Mutating a nanobody against an HMA domain

The target is a protein from Gemmatimonadota that contains a heavy-metal-associated (HMA) domain, and the sequence used here may be only one domain of it. The site is mostly helical surface with some adjoining loop, and it mixes small and hydrophobic residues with several positively charged ones.

Target sequence: MTQRSPAQPAVTQPASASRTVTLAVKGMTCAGCVLGTQKVLTRLPGVAKADVSYEKGTAVVTYDPAKVTVEQMIAAIKTLGYTASIVAPATG

Starting nanobody (VHH) sequence: EVQLVESGGGLVEAGGSLRLSCVASGLTSDDYVLAWFRQVPGQEREFVSHIFWAFPGTYYADSVKGRFTISRDNAKNAMYLQMNELKPDDTAVYYCAAMELLALGLTEAEEYPFWGQGTQVTVSS

This is the structural model for those sequences.
């Protein structure tokens, strides 16, 4: 008598769960500053995209938290002469 | 190959000003960071300032911030360092350096593969 183990359904987790963080970026004084901010962020391994808004002074970064930290993003932005901080999520 | 040539060094009294130039050739794209480092004999090279070649962005060591200004003129393939309010502690050989763009490590001399031969700055009291 052999007990057939039930097939375990595959655990469906995103294999590379991306996270998104919003950074407030101070010091972007021109539209051309957007390009530099995008470039230094996307050069970090693990950053998939960076949506930078001059008008809002923000960078919305999609990234792999196993490969890159928010501290590295802040450090990368600092190389341009700007400062960055995490925008606290809107919460009730 | 990237080649960098510095000029503009010299002897100046404390409180004075100098402007250094670095002419860059062989940049294969616009994706470079150019930097100034300085070195006193017997010490490691100290980061002074960097500038991004293709877009706005500058950064300064705390010891020079507010006194030194880095700039560039891409049409002339040149980077400059305007040094004001010079102090005897600013005495050093100043080097121009370049690397292809990285996101981090831009203040670390060992990350820069291309260097000029240096120009001496001497600040007397």
């Amino acid at each position: 008598m052999t007990q057939r183990s039930p097939a375990q359904p595959a655990v469906t987790q995103p294999a590379s769960a991306s996270r998104t963080v919003t950074l407030a970026v101070k010091g972007m004084t021109c539209a051309g500053c957007v390009l530099g901010t995008q470039k230094v962020l996307t050069r970090l391994p693990g950053v998939a995209k960076a949506d930078v808004s001059y008008e809002k002074g923000t960078a919305v970064v999609t990234y792999d938290p196993a490969k890159v930290t928010v501290e590295q993003m802040i450090a990368a932005i600092k190389t341009l002469g700007y400062t960055a901080s995490i925008v606290a999520p809107a919460t009730g | 190959e990237v080649q960098l040539v510095e000029s503009g060094g010299g002897l100046v009294e404390a409180g004075g000003s100098l402007r250094l130039s670095c002419v860059a050739s062989g940049l294969t794209s616009d994706d470079y960071v150019l930097a100034w480092f300085r070195q006193v004999p017997g010490q490691e090279r100290e980061f002074v300032s960097h500038i991004f070649w293709a877009f706005p962005g500058t950064y300064y060591a705390d010891s020079v911030k507010g006194r030194f200004t880095i700039s560039r003129d891409n049409a002339k393939n040149a980077m400059y360092l305007q040094m004001n309010e010079l102090k005897p502690d600013d005495t050093a050989v100043y080097y121009c350096a370049a690397m292809e763009l990285l996101a981090l490590g831009l203040t670390e001399a060992e990350e820069y593969p291309f260097w000029g031969q240096g120009t001496q700055v001497t600040v007397s009291s």

Residues are numbered sequentially along each chain, not by an antibody scheme. All structures and outcomes here are predictions from a model, with no experiment behind them.

The starting binder uses all three of its complementarity-determining loops. CDR1 reaches the target's K39, CDR2 lies across the target's stretches from G32 to V40 and from K78 to G81, and CDR3 meets both helices around the target's R43, L44 and A76. Each design is made from, and compared with, the best so far, called the incumbent. Mutations are always in the binder.

The first design is P56D, in CDR2, where the proline rests against the target's G32. Predicted affinity falls. The aspartate makes a backbone hydrogen bond to the target's Y82 but gives up G32, and the new bond probably does not repay the loss of proline's packing and rigidity.

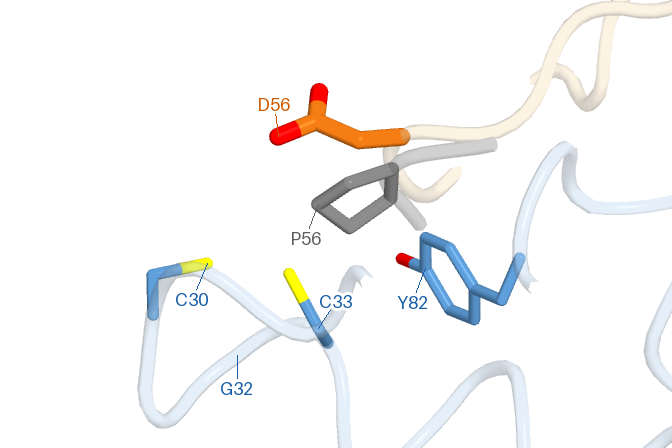
P56D beside the target's C30, G32, C33 and Y82, with the old side chain in gray, the new one in orange and target residues in blue. Only one of the repeated predictions is pictured each time, with dashes for its possible hydrogen bonds; the text counts only contacts that most of the models share.

F52W changes a CDR2 phenylalanine that sits on the target's V40, T79 and L80. The modelled interaction gets weaker. Tryptophan keeps those partners and hydrogen-bonds to the T79 backbone, while the binder's P56 gains a backbone bond to the target's Y82. The contacts do not explain the loss, though the larger ring may fit less comfortably.

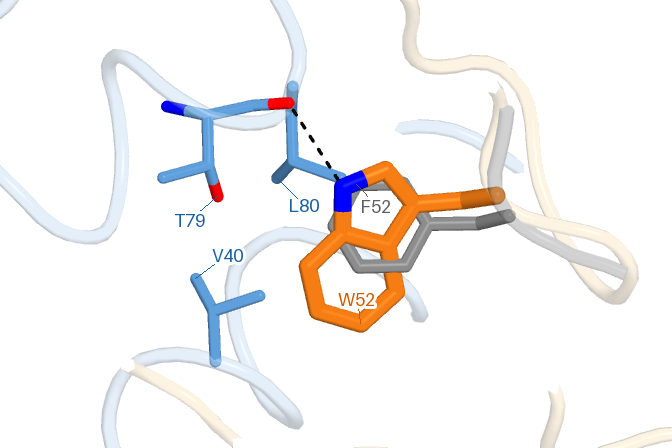
F52W with the target's V40, T79 and L80.

F55L replaces another CDR2 phenylalanine, which spreads over the target's L35, G36, K39 and L80. Computed binding goes down sharply, and the model can no longer place the binder reliably. A glycine in a helix leaves a shallow surface that suits a flat ring, and leucine may be unable to cover it.

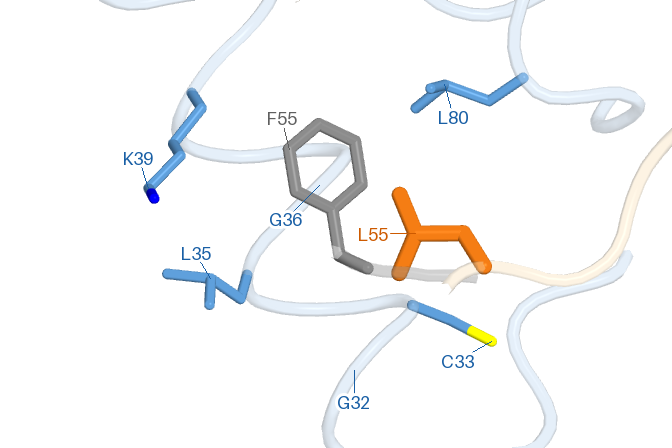
F55L among target residues including L35, G36, K39 and L80.

F52L makes the same substitution at the ring lying on the target's V40, T79 and L80. The result is a large predicted loss. No dependable binding arrangement emerges, which suggests that hydrophobicity alone is not enough at this position.

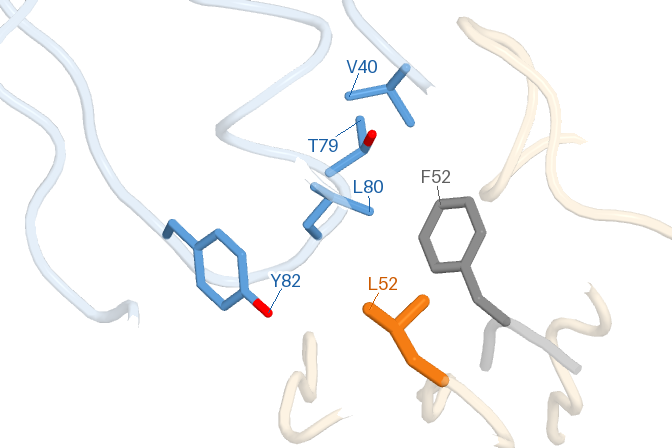
F52L with the target's V40, T79, L80 and Y82.

F52T puts a small, polar side chain in place of that same ring over the target's V40, T79 and L80. It is predicted to be damaging, though less so than leucine. Threonine only grazes L80. The binder's P56 and Y59 gain contacts, but its F55 and L101 leave the target's K39, and its L104 leaves Q72. The interface seems to resettle around the gap, which may partly compensate.

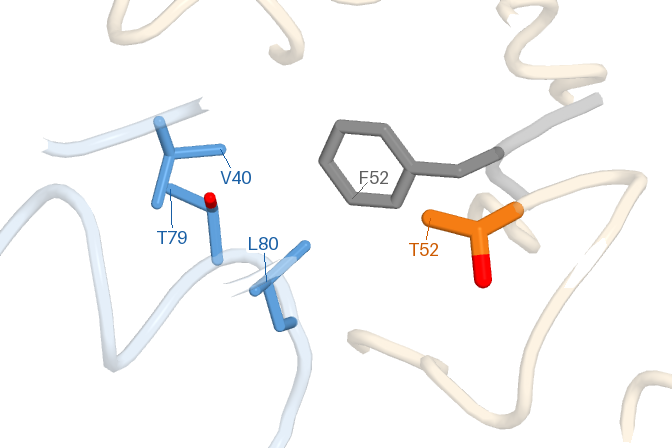
F52T with the target's V40, T79 and L80.

In CDR1, D31W replaces the aspartate that forms a salt bridge with the target's K39. Predicted affinity falls steeply. The binder's position becomes uncertain, and either the missing charge or the added bulk could be responsible.

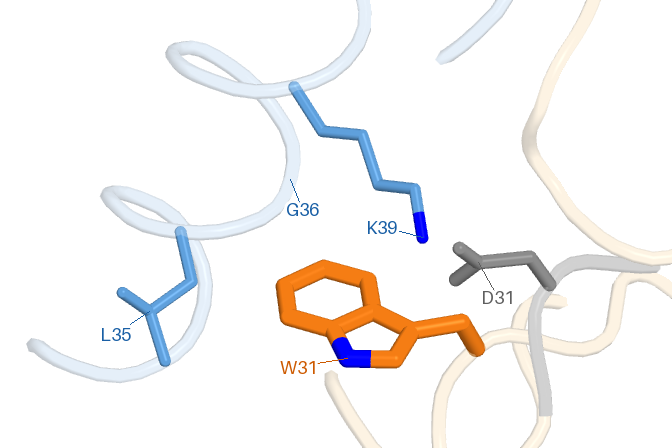
D31W near the target's L35, G36 and K39.

H50S alters a CDR2 histidine that leans on the target's T79 and hydrogen-bonds to its backbone. The modelled interaction gets much weaker, with no trustworthy structure to inspect. Serine can form hydrogen bonds too, but it is probably too short to reach the same partner.

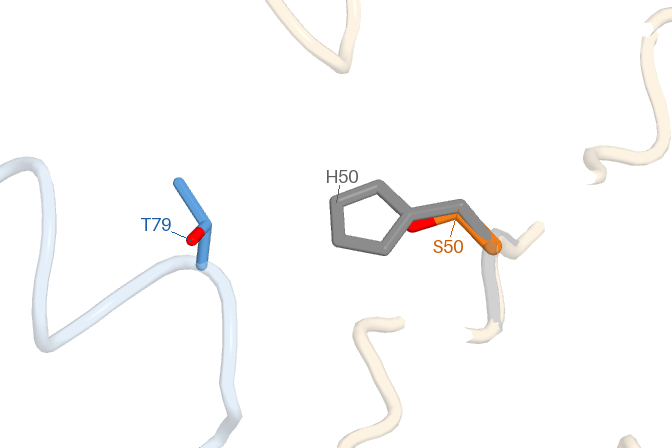
H50S laid onto the earlier design's pose, with the target's T79.

M99R changes a CDR3 methionine that has no consistent contact with the target. Computed binding goes up, and this design becomes the incumbent. Arginine makes no lasting contact either, but the binder's P56 now touches the target's C33, and its A103 touches the target's V40. The effect is presumably indirect, perhaps through the way CDR3 is held.

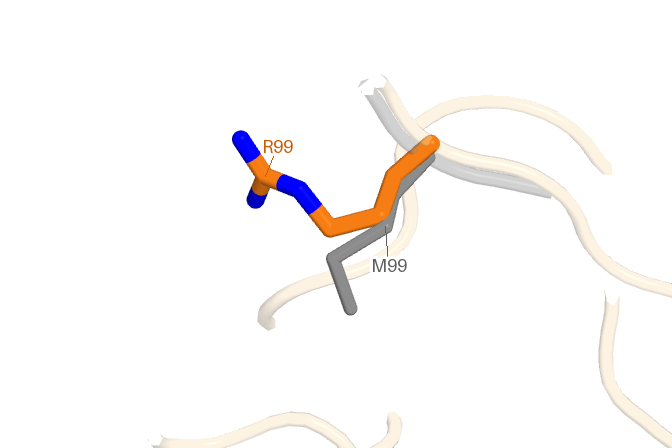
M99R, with no target residue close enough to be drawn.

With R99 carried forward, P56L/L104G changes the proline on the target's G32 and C33, and a CDR3 leucine nestled among the target's L44, Q72, A75 and A76. The pair is predicted to be highly damaging, and the complex cannot be modelled with confidence. Both mutations could loosen their loops, and glycine also removes a hydrophobic side chain, but their shares cannot be separated.

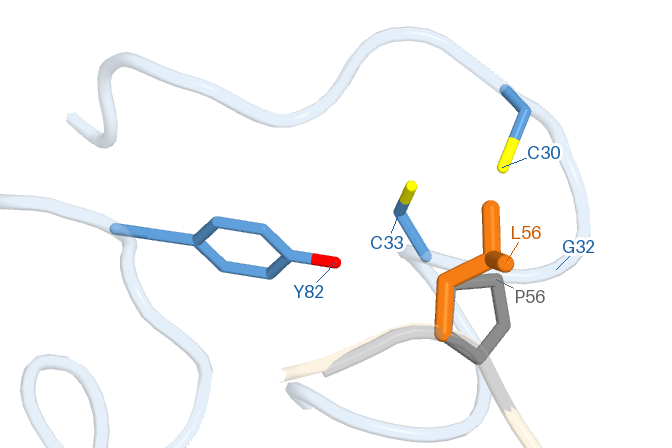
P56L laid onto the earlier design's pose, with the target's C30, G32, C33 and Y82.

F52D/Y59F alters the ring on the target's V40, T79 and L80, along with a CDR2 tyrosine lying against the target's K78 and T79. Predicted affinity falls a long way, and no reliable placement is found. Burying a charge on a largely nonpolar patch is a plausible cause, given the other results at position 52, but the effect of Y59F alone is unknown.

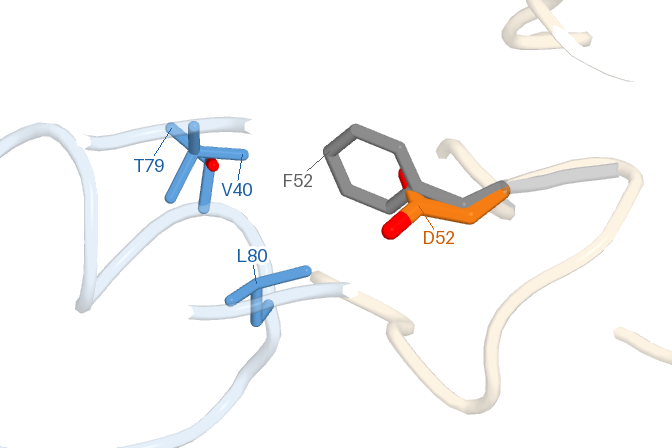
F52D laid onto the earlier design's pose, with the target's V40, T79 and L80.

D31Q exchanges the aspartate paired with the target's K39 for a neutral amide. This brings a large predicted loss. Glutamine only brushes K39, and the salt bridge is gone. Since a modest polar residue fares badly just as tryptophan does, the negative charge is probably what matters.

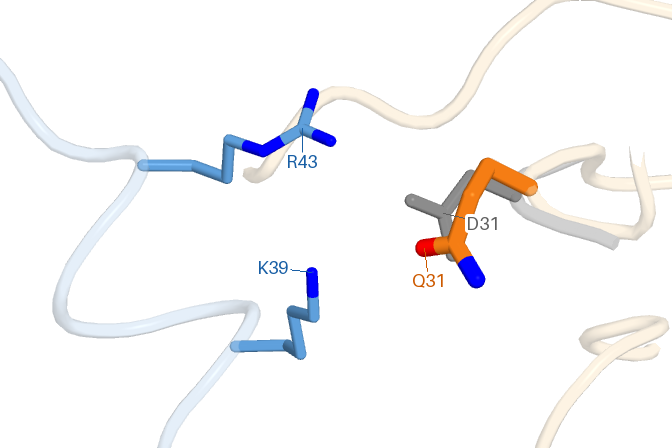
D31Q near the target's K39 and R43.

L104F puts an aromatic ring where leucine fits among the target's L44, Q72, A75 and A76. Computed binding goes down greatly. Phenylalanine keeps only a glancing contact with L44, so this hollow between the helices appears to accept a branched side chain more readily than a broad, rigid one.

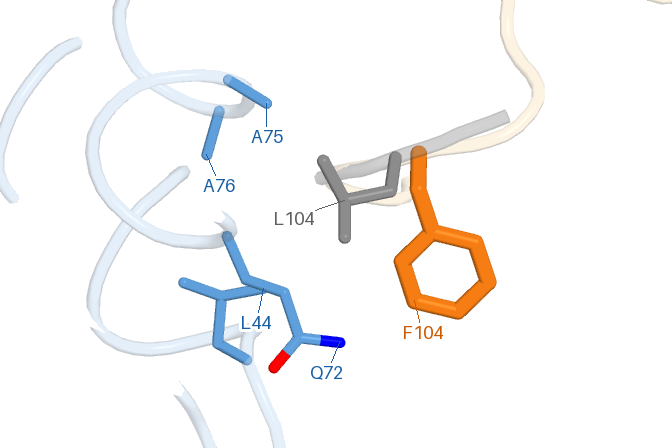
L104F with the target's L44, Q72, A75 and A76.

L104Y tries tyrosine in place of the same leucine, between the target's L44, Q72, A75 and A76. The modelled interaction gets far weaker. Tyrosine finds no stable contact, and although the binder's A103 picks up the target's A76, its L101 loses K39. Again the ring seems not to fit the hollow.

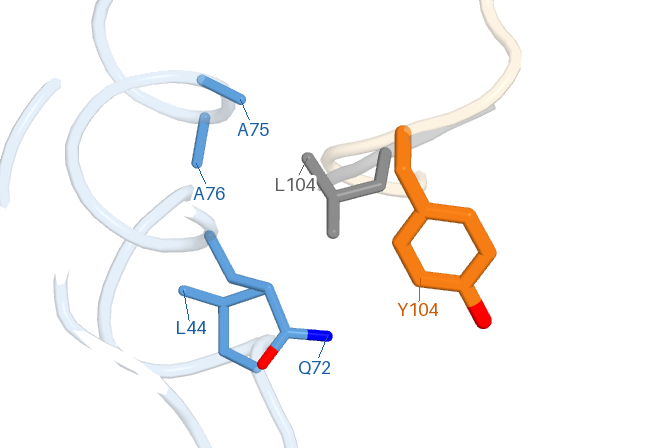
L104Y with the target's L44, Q72, A75 and A76.

G57R adds a long, charged side chain to a CDR2 glycine that lightly touches the target's L80. It is predicted to be severely damaging, leaving the binding geometry unresolved. The binder's neighboring T58 makes backbone-to-backbone hydrogen bonds with the target's L80 and G81, and arginine may crowd this close approach or distort the loop.

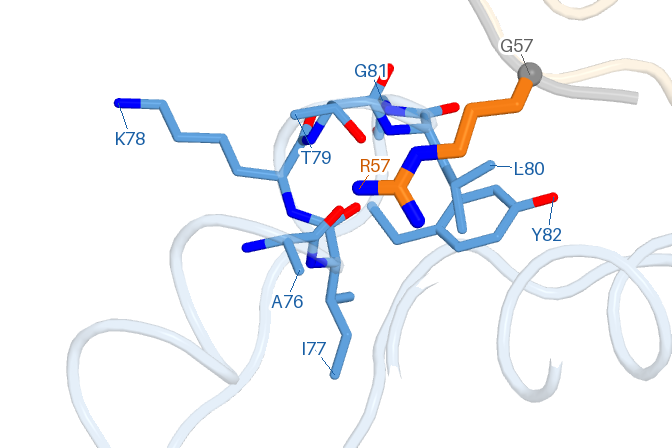
G57R laid onto the earlier design's pose, with the target's A76 through Y82.

A54G/L101F combines a change at a CDR2 alanine that has no regular target contact with one at a CDR3 leucine that lies on the target's K39 and R43 and makes a backbone hydrogen bond to R43. Predicted affinity rises, and both mutations join R99 in the incumbent. G54 stays out of contact, while F101 keeps the leucine's interactions and also reaches the target's V40. Elsewhere, the binder's P56, A103 and L106 lose the target's C33, L44 and T79, respectively. A ring could cover valine and the long carbon stems of lysine and arginine well, but this design does not isolate either mutation.

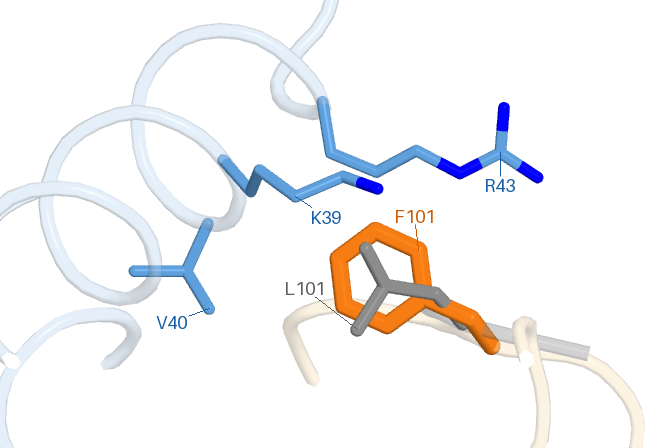
L101F with the target's K39, V40 and R43.

Next door in CDR3, L102N replaces a leucine that only skims the target's R43. The outcome is a predicted gain, so N102 is carried forward. Asparagine touches R43 just as faintly, but the binder's L106 regains the target's T79. Leucine seems to have little to bury itself against here, and replacing it may let the loop settle better.

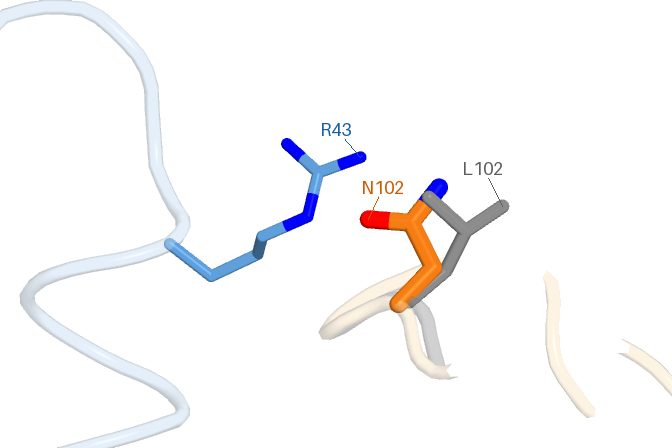
L102N beside the target's R43.

P56D/L104Y changes the proline on the target's G32 together with the leucine among the target's L44, Q72, A75 and A76. Computed binding goes down steeply. D56 makes only marginal contact with the target's C30, L80 and Y82, and Y104 retains just L44. Each mutation is a predicted loss by itself on an earlier incumbent, and combining them evidently offers no rescue.

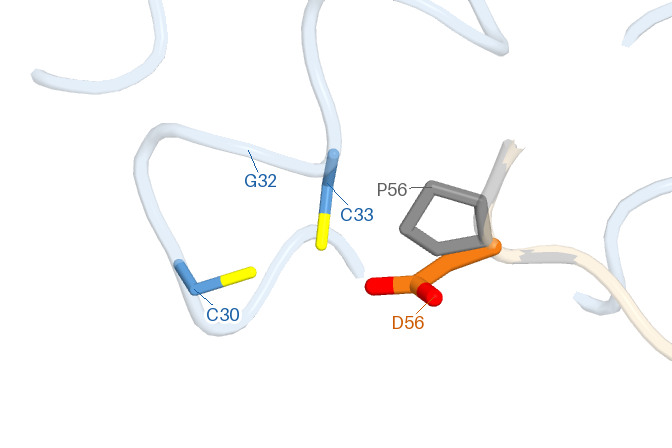
P56D with the target's C30, G32 and C33.

G54A/N102A restores alanine at a position with no persistent target contact and trims the asparagine that grazes the target's R43. The pair is predicted to be tolerated, with binding about unchanged, and the incumbent stays. A54 still has no partner, and A102 still only brushes R43. Unless the two effects cancel, neither glycine nor asparagine is specifically needed. That hints, without proving it, that the earlier gains come from adding F101 and removing L102.

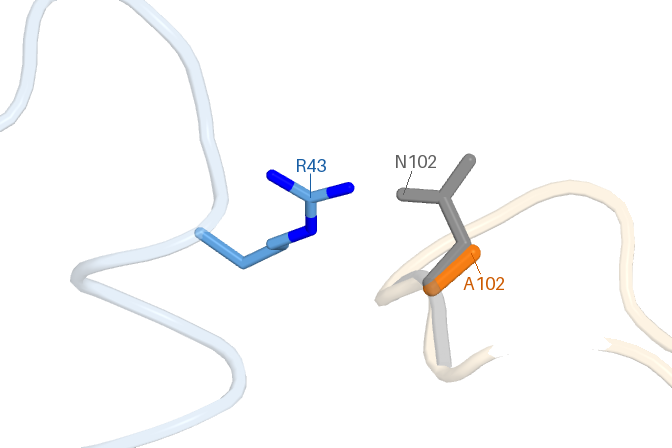
N102A beside the target's R43.

P56D/L104A replaces the proline against the target's G32 and shortens the leucine that meets the target's L44, Q72, A75 and A76. The modelled interaction gets much weaker. D56 merely skims the target's C30, G32, G36, L80 and Y82, and A104 holds no contact consistently. Alanine is probably too short to fill the hollow, though P56D may account for some of the loss.

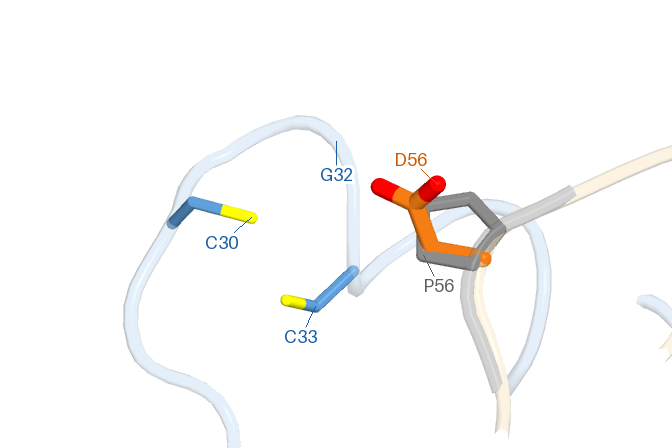
P56D near the target's C30, G32 and C33.

The best design overall is A54G/M99R/L101F/L102N. Its predicted binding is far stronger than that of the starting nanobody, and its interface is modelled with confidence.

Final sequence: EVQLVESGGGLVEAGGSLRLSCVASGLTSDDYVLAWFRQVPGQEREFVSHIFWGFPGTYYADSVKGRFTISRDNAKNAMYLQMNELKPDDTAVYYCAAREFNALGLTEAEEYPFWGQGTQVTVSS

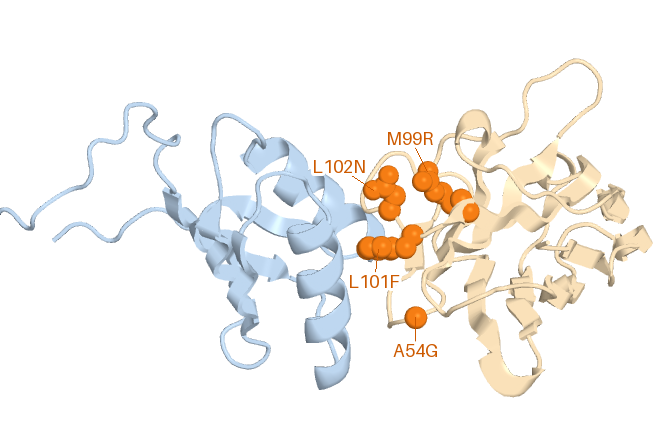
The whole final complex, with the target in pale blue, the binder in pale orange and the side chains that differ from the start as orange spheres.

Against this target, the predictions favor a binder that keeps its CDR2 contacts intact: F52 on the target's V40, T79 and L80, F55 over the target's G36, K39 and L80, and H50 bonded to the backbone of the target's T79. They also favor proline at binder position 56 and glycine at 57, beside the backbone pairing made by T58. In CDR1, they favor an acidic residue at 31 to meet the target's K39.

In CDR3, the predicted preference is for leucine at 104, filling the hollow formed by the target's L44, Q72, A75 and A76. Phenylalanine at 101 appears to suit the target's K39, V40 and R43, although it is never tested alone. Arginine at 99 and asparagine or probably alanine at 102 are favored despite little direct contact. The changes to avoid, according to the model, are neutralizing D31, shortening H50, swapping either CDR2 phenylalanine, replacing P56, adding a large charged side chain at 57, and making L104 aromatic or, probably, very small.